Researcher: The target is a DUF192 domain-containing protein from a Paracoccaceae bacterium.

Target sequence: MIWYFVSLLKFALPVFSGLFLYGNILNASDDSFCDPENLEIVTTNKLLLYKVEVADTVYTRQKGLMNRKHLPSNRGMLFIFDRLHYAKMWMKNTSVVLDIIFVNELGIITKIIREAEPFSLKIHSSNRPVKFVLEVPSFGKNSNLINVGNSISHCYIENK

Starting nanobody, numbered sequentially like the target: QVQLQESGGGLVQAGGSLRLSCAASGHTDNLASMGWFRQAPGKEREFVGAIIVDDGETSYADSVKDRFTISRDNAKNTVYLEMNNLKPEDTAVYYCAARTFVRLPSGRTTLIPYWGQGTQVTVSS

Structure prediction before any mutation:
């Protein structure tokens, strides 16, 4: 509840320009209606479009993409954690071959696990504190364009 | 710098069709996407649809998904919005939007948005 009021106050003062701010460069993401399914990956030469499910509770994060028989190449899951932490992910009960993408609080990709083995209980660690994890199918049309240092844009991610 | 010029707005009866155009000019070498937003009186601006410049992939808001089509003329940097089966709730100012890739000093790539002036679409019952 209180967080929504704080966010609205940020946009309540756009007309008063007594202090010039540089936010104009990256301000478009909050100007539109938030659709949590829409996610973009900004690569060097392409904008990659995904439709994601959001996992932002203990239950949804633990379930993840378990027991999915099919996952179209433009689909995936965005895991959102309450705070920065060392994320640990696995492929328990997960039959789709996934890339596991670790993302810091600014939406920057810090590590990618490619072609994580289905059903494996191997733990994949972020090695650095992250706020988000993105899981997408490994063999999508543009999977090879996603690299460490690319940005993820989503209405629940504040890019700076 | 990218300049966006919209055209094709107007008055149309419910059930009718309308085609909007948006031409991009200026520094268009780094266009990432083009698309449409709309704003009805007393409402927030909302996403309508967009096209990825590189591969032509499109995305639409659910409210228009089966009635509106976005296409692009690659040679002219022009995006179109074909609006069919128009309803009174489609009445709004329609804004063309574009985003360009920008390389930051850090080496990261981000997007910068550009907006057209808007064109009025009015759907009468």

Modeller: All structures and binding outcomes here are computed predictions, not assay results.

Researcher: The first step is S33T in the binder's CDR1, where serine grazes target L47. Does it improve the binder?

Modeller: It appears not; predicted binding worsens, and no reliable pose emerges. Threonine's extra methyl may be hard to accommodate. The starting design remains the template.

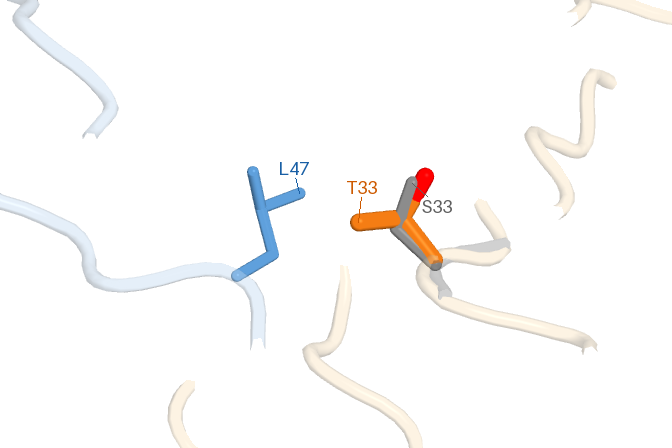
S33T laid onto the earlier pose beside target L47, with the old side chain gray, the new one orange and target residues blue. Each close-up shows one of several predicted models, with close polar atoms joined by dashes; the discussion ignores those that don't recur across predictions.

Researcher: Next come D54Y in CDR2 and F101I, T110I and P113G in CDR3. D54 forms a salt bridge with target K46, F101 rests against target V42 and N45 through L47, T110 brushes target V42, and P113 contacts target A28. Should these go into affinity maturation?

Modeller: Yes; they are predicted to boost binding, and this becomes the template. In a shifted pose, Y54 lies against target K46, L48 and L145 and hydrogen-bonds to N142. I101 keeps its predecessor's contacts except target L47, I110 remains peripheral, and G113 makes a backbone hydrogen bond with target F20. Tyrosine's broader nonpolar contact may help, but this step cannot apportion credit.

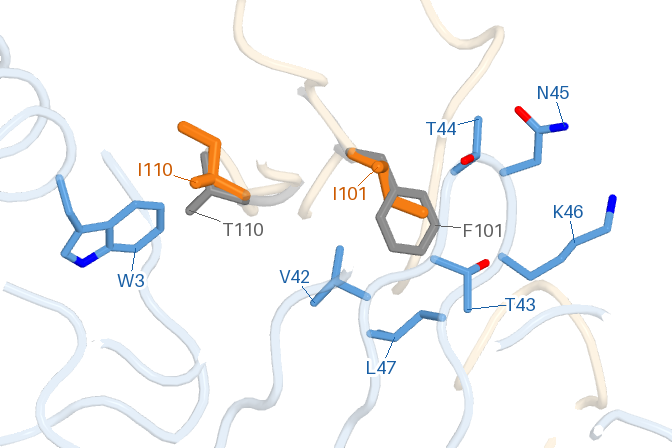
F101I and T110I near target V42 through L47, with the old binder laid onto the new pose.

Researcher: A50K changes a CDR2 alanine with no steady target contact. Is the effect on affinity positive, negative or null?

Modeller: Positive, as modelled, so K50 joins the template. It forms a salt bridge with target E40 and lies against L49, probably exploiting both its charged tip and its hydrocarbon stem. The pose shifts: binder S59 gains a hydrogen bond to target N38, while Y54 loses its bond to target N142.

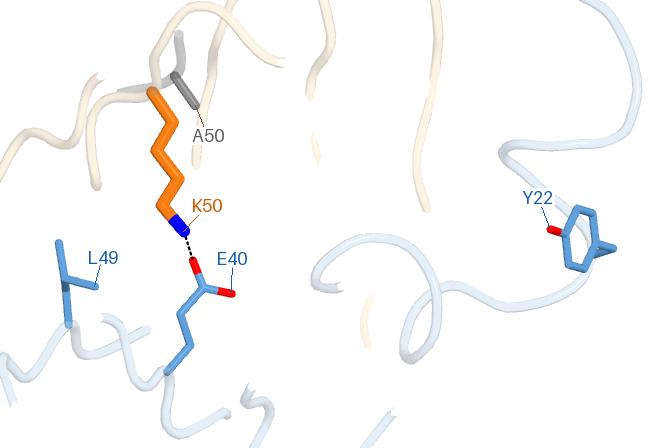
A50K with target Y22, E40 and L49.

Researcher: What consequence do Y54E and D55Y have? In CDR2, Y54 covers target K46, L48 and L145, and D55 pairs with target K141.

Modeller: Predicted binding becomes much weaker, so the template stays. E54 forms a salt bridge with target K46 but loses both leucines. Y55 reaches target L48, L49 and N142, giving up the K141 salt bridge. Moving the ring along the loop apparently cannot replace its original fit, though either substitution could be responsible.

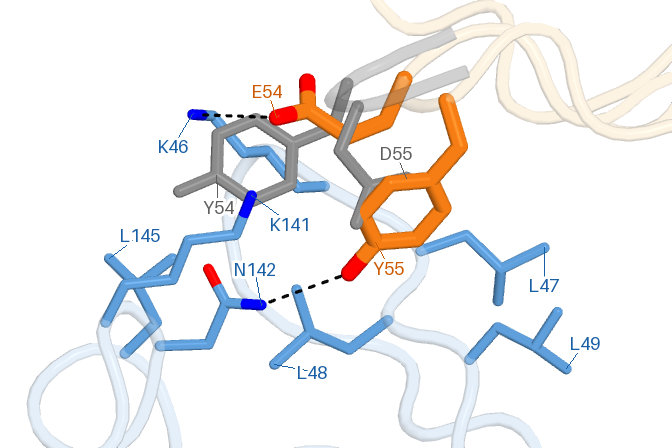
Y54E and D55Y with target K46 through L49, K141, N142 and L145.

Researcher: Consider A32W, K50Y, R99L and R103N. CDR1's A32 touches target L47, K50 and CDR3's R99 both pair with target E40, K50 also meets target L49, and R103 skims target T44. Is this variant a stronger binder?

Modeller: No, it is predicted to be far weaker, with no dependable pose, and is dropped. Removing both positive partners of target E40 is a plausible cause, as is crowding by tryptophan.

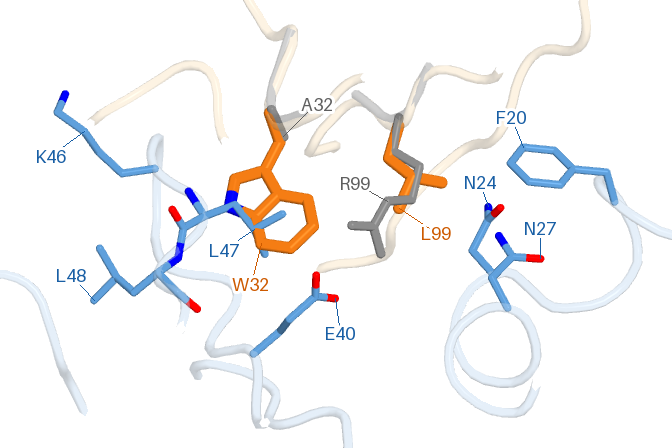
R99L and A32W laid onto the earlier pose, near target E40 and L47.

Researcher: In CDR3, L111 sits against target V42 and L47, while I112 has no lasting contact. Do L111K and I112M weaken binding?

Modeller: Yes, sharply in the prediction, and neither is kept. The pose is unresolved, but lysine would bring a charge onto a hydrophobic patch, which is usually costly. I112M may also contribute.

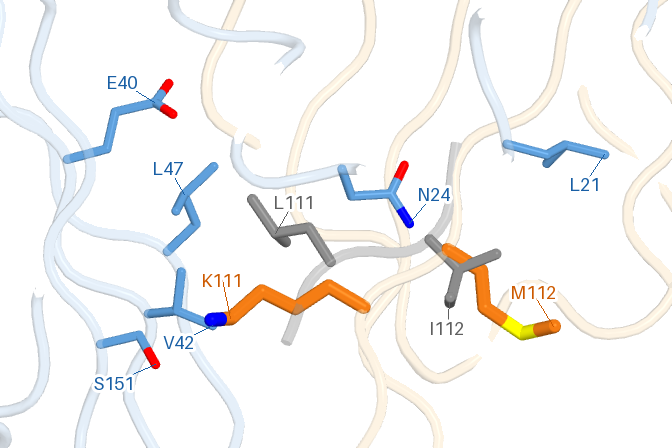
L111K and I112M laid onto the earlier pose, near target V42 and L47.

Researcher: Is the binder improved by Y114F, at a CDR3 position without steady target contact?

Modeller: It appears not; predicted binding hardly changes, and the template keeps tyrosine. Phenylalanine makes no steady contact either, so the hydroxyl seems dispensable.

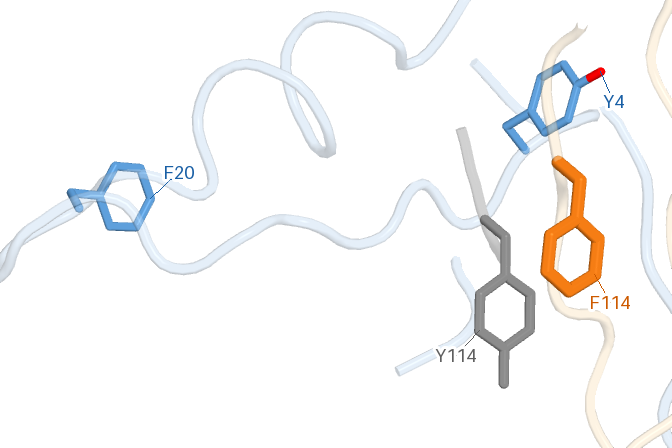
Y114F with target Y4 and F20.

Researcher: Should Y54L go into affinity maturation? It replaces the ring lying on target K46, L48 and L145.

Modeller: No; it is expected to undermine binding. Leucine retains only target K46, and binder S59 loses its hydrogen bond as the pose shifts. Hydrophobicity alone seems insufficient: tyrosine spans a surface that leucine, like aspartate and glutamate, does not.

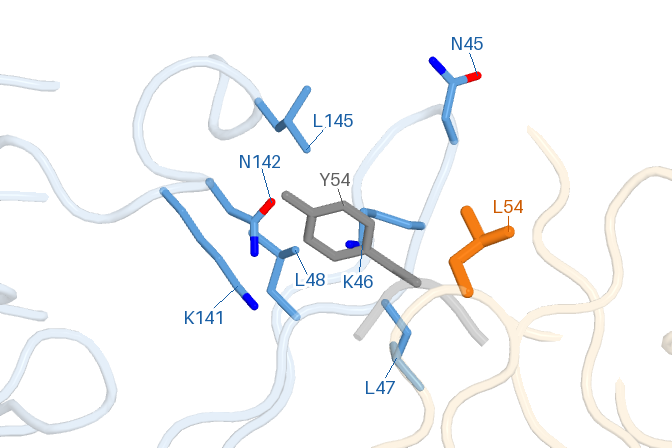
Y54L with target K46, L48 and L145.

Researcher: Now E57S and I101M. CDR2's E57 contacts target L49, and I101 contacts target V42, N45 and K46. Is the effect positive, negative or null?

Modeller: The predicted effect is positive, and both enter the template. S57 still meets target L49, while M101 keeps target N45 and K46 but releases V42. Binder T109 now touches that valine and hydrogen-bonds to the backbone of target T44. Flexible methionine may let CDR3 settle, or removing a charge beside leucine may help; the two are not separated.

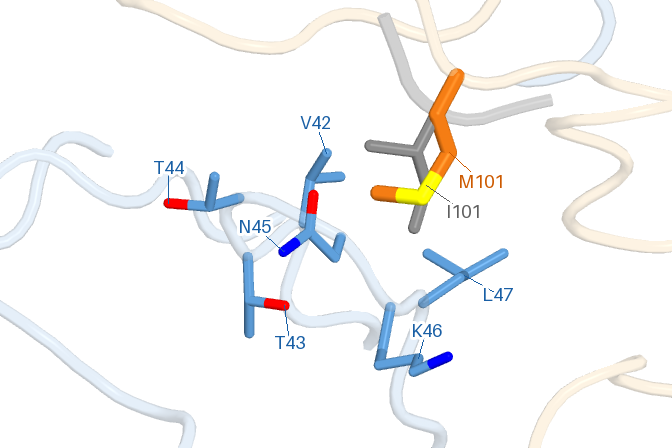
I101M with target V42 through L47.

Researcher: The binder's CDR3 residue R108 leans on the target's I108. What consequence does R108Q have?

Modeller: Essentially none for predicted binding, so arginine stays. Glutamine only brushes target I108 and S151, suggesting that this contact contributes little.

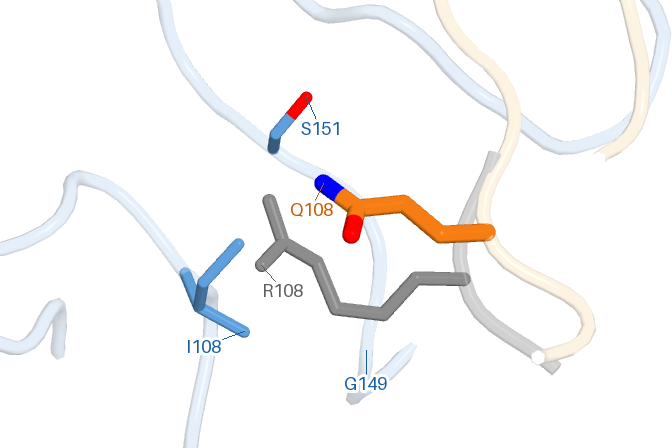
R108Q with target I108, G149 and S151.

Researcher: L111S replaces the leucine on target V42 and L47. Is this a stronger binder?

Modeller: No, the prediction is far weaker, and leucine stays. Serine makes no steady contact, and binder M101 slides from target N45 and K46 to V42. Together with the lysine variant, this suggests that position 111 is a hydrophobic anchor.

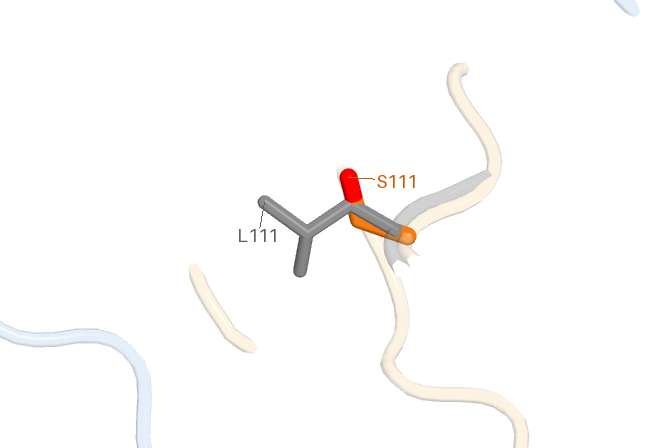
L111S, with the old binder laid onto the new pose.

Researcher: Do R108Q and G113P together weaken binding? R108 contacts target I108, and G113 now only grazes target L19 and F20.

Modeller: No, predicted binding looks unaffected, and the template is unchanged. Q108 lightly touches target I108 and S151, and P113 has no steady partner. Neither original contact seems essential.

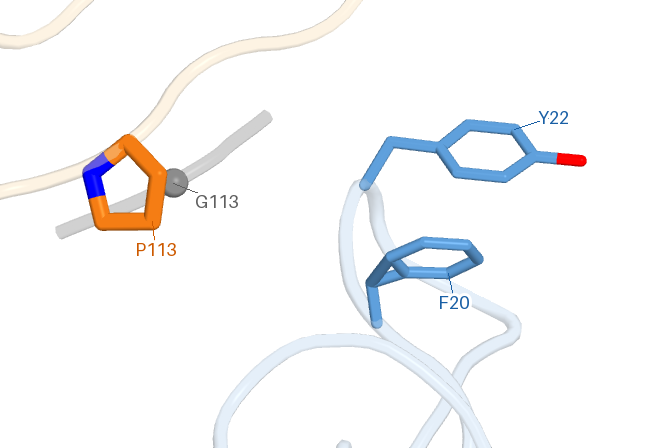
G113P with target F20 and Y22.

Researcher: Take I52H, A97V, M101T and T109Y. CDR2's I52 lies on target L47 and L49. In CDR3, A97 has no steady contact, M101 meets target N45 and K46, and T109 holds target V42 and the T44 backbone. Is the binder improved?

Modeller: It appears not; predicted binding worsens greatly, no trustworthy pose is found, and all four are dropped. Polar histidine may suit the leucines poorly, and tyrosine may not fit threonine's site, but no single cause is isolated.

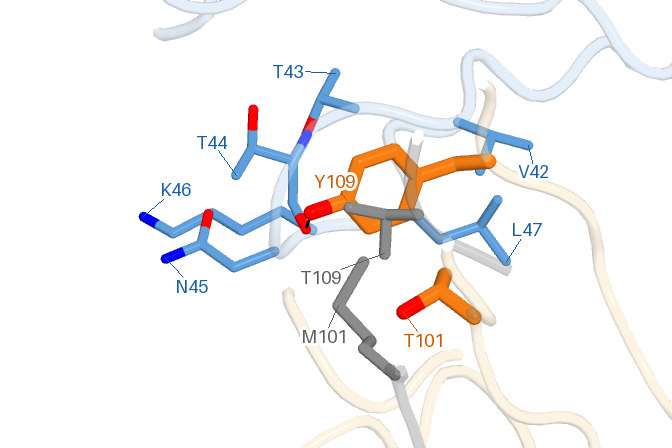
T109Y and M101T with target V42 through L47.

Researcher: Should S33R, I52L, G113V and Y114M go forward? Binder S33 grazes target L47, I52 covers target L47 and L49, G113 skims target L19 and F20, and Y114 now brushes target G18 and F20.

Modeller: No; they severely undermine predicted binding. The binder adopts a different pose, with R33 reaching target E40 and F33, L52 on target N38, V113 on target F33 and M114 on target V6. The new contacts apparently cannot repay I52's lost grip on the leucines. As with threonine, enlarging binder position 33 may also be disruptive.

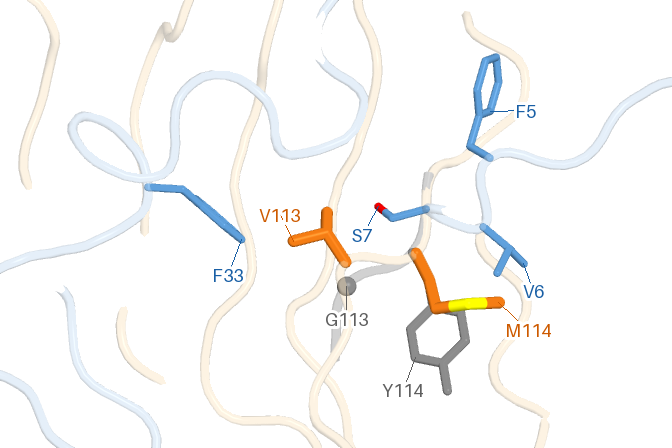
G113V and Y114M with target V6 and F33, the old binder laid onto the new pose.

Researcher: Is G113P alone positive, negative or null, given glycine's light touch on target L19 and F20?

Modeller: Null in the prediction, so glycine stays. Proline has no steady contact, and binder D55 pairs with target K141 without evident benefit. This hints that P113G was not the source of the earlier gain, although the template has since changed.

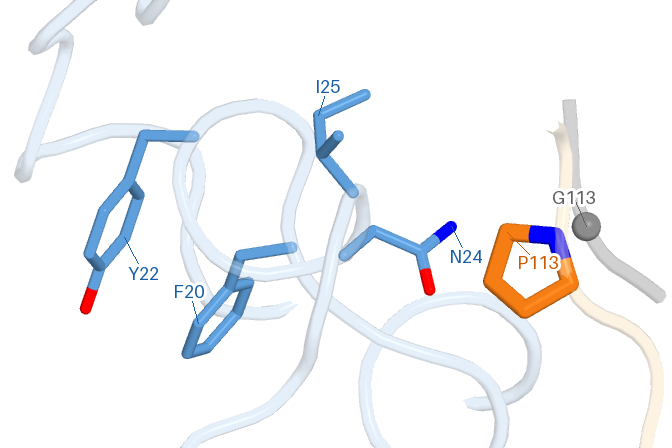
G113P with target F20, Y22, N24 and I25.

Researcher: Which design is best overall, and what does this target want?

Modeller: The best carries A50K, D54Y, E57S, F101M, T110I and P113G. It has a confidently modelled interface and is predicted to bind far better than the start.

Final sequence: QVQLQESGGGLVQAGGSLRLSCAASGHTDNLASMGWFRQAPGKEREFVGKIIVYDGSTSYADSVKDRFTISRDNAKNTVYLEMNNLKPEDTAVYYCAARTMVRLPSGRTILIGYWGQGTQVTVSS

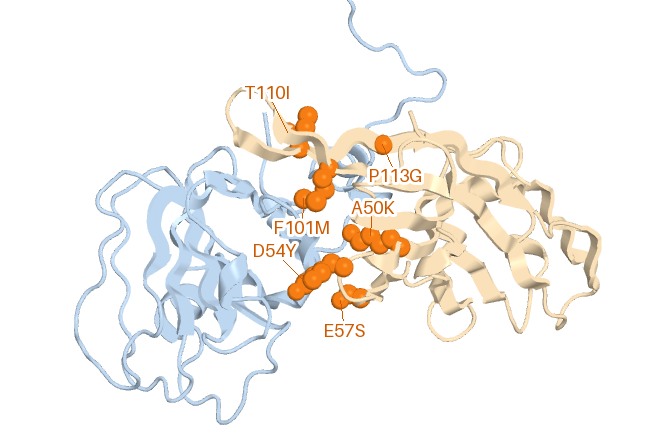
The final complex, target pale blue and binder pale orange, with side chains that differ from the start as orange spheres.

The predictions favor nonpolar cover for the target's strand residues: binder L111 on V42 and L47, I52 on L47 and L49, and an aromatic Y54 across K46, L48 and the helical L145. They favor positive charge at target E40, from binder K50 and, less directly supported, R99. Binder S57 and M101 are favored as a pair, with T109 hydrogen-bonding to the target's T44 backbone. Binder positions 108, 113 and 114 tolerate glutamine, proline and phenylalanine, respectively. The predictions argue against polar residues at binder position 111, enlarging binder S33, or trading Y54 for leucine or a salt bridge to target K46.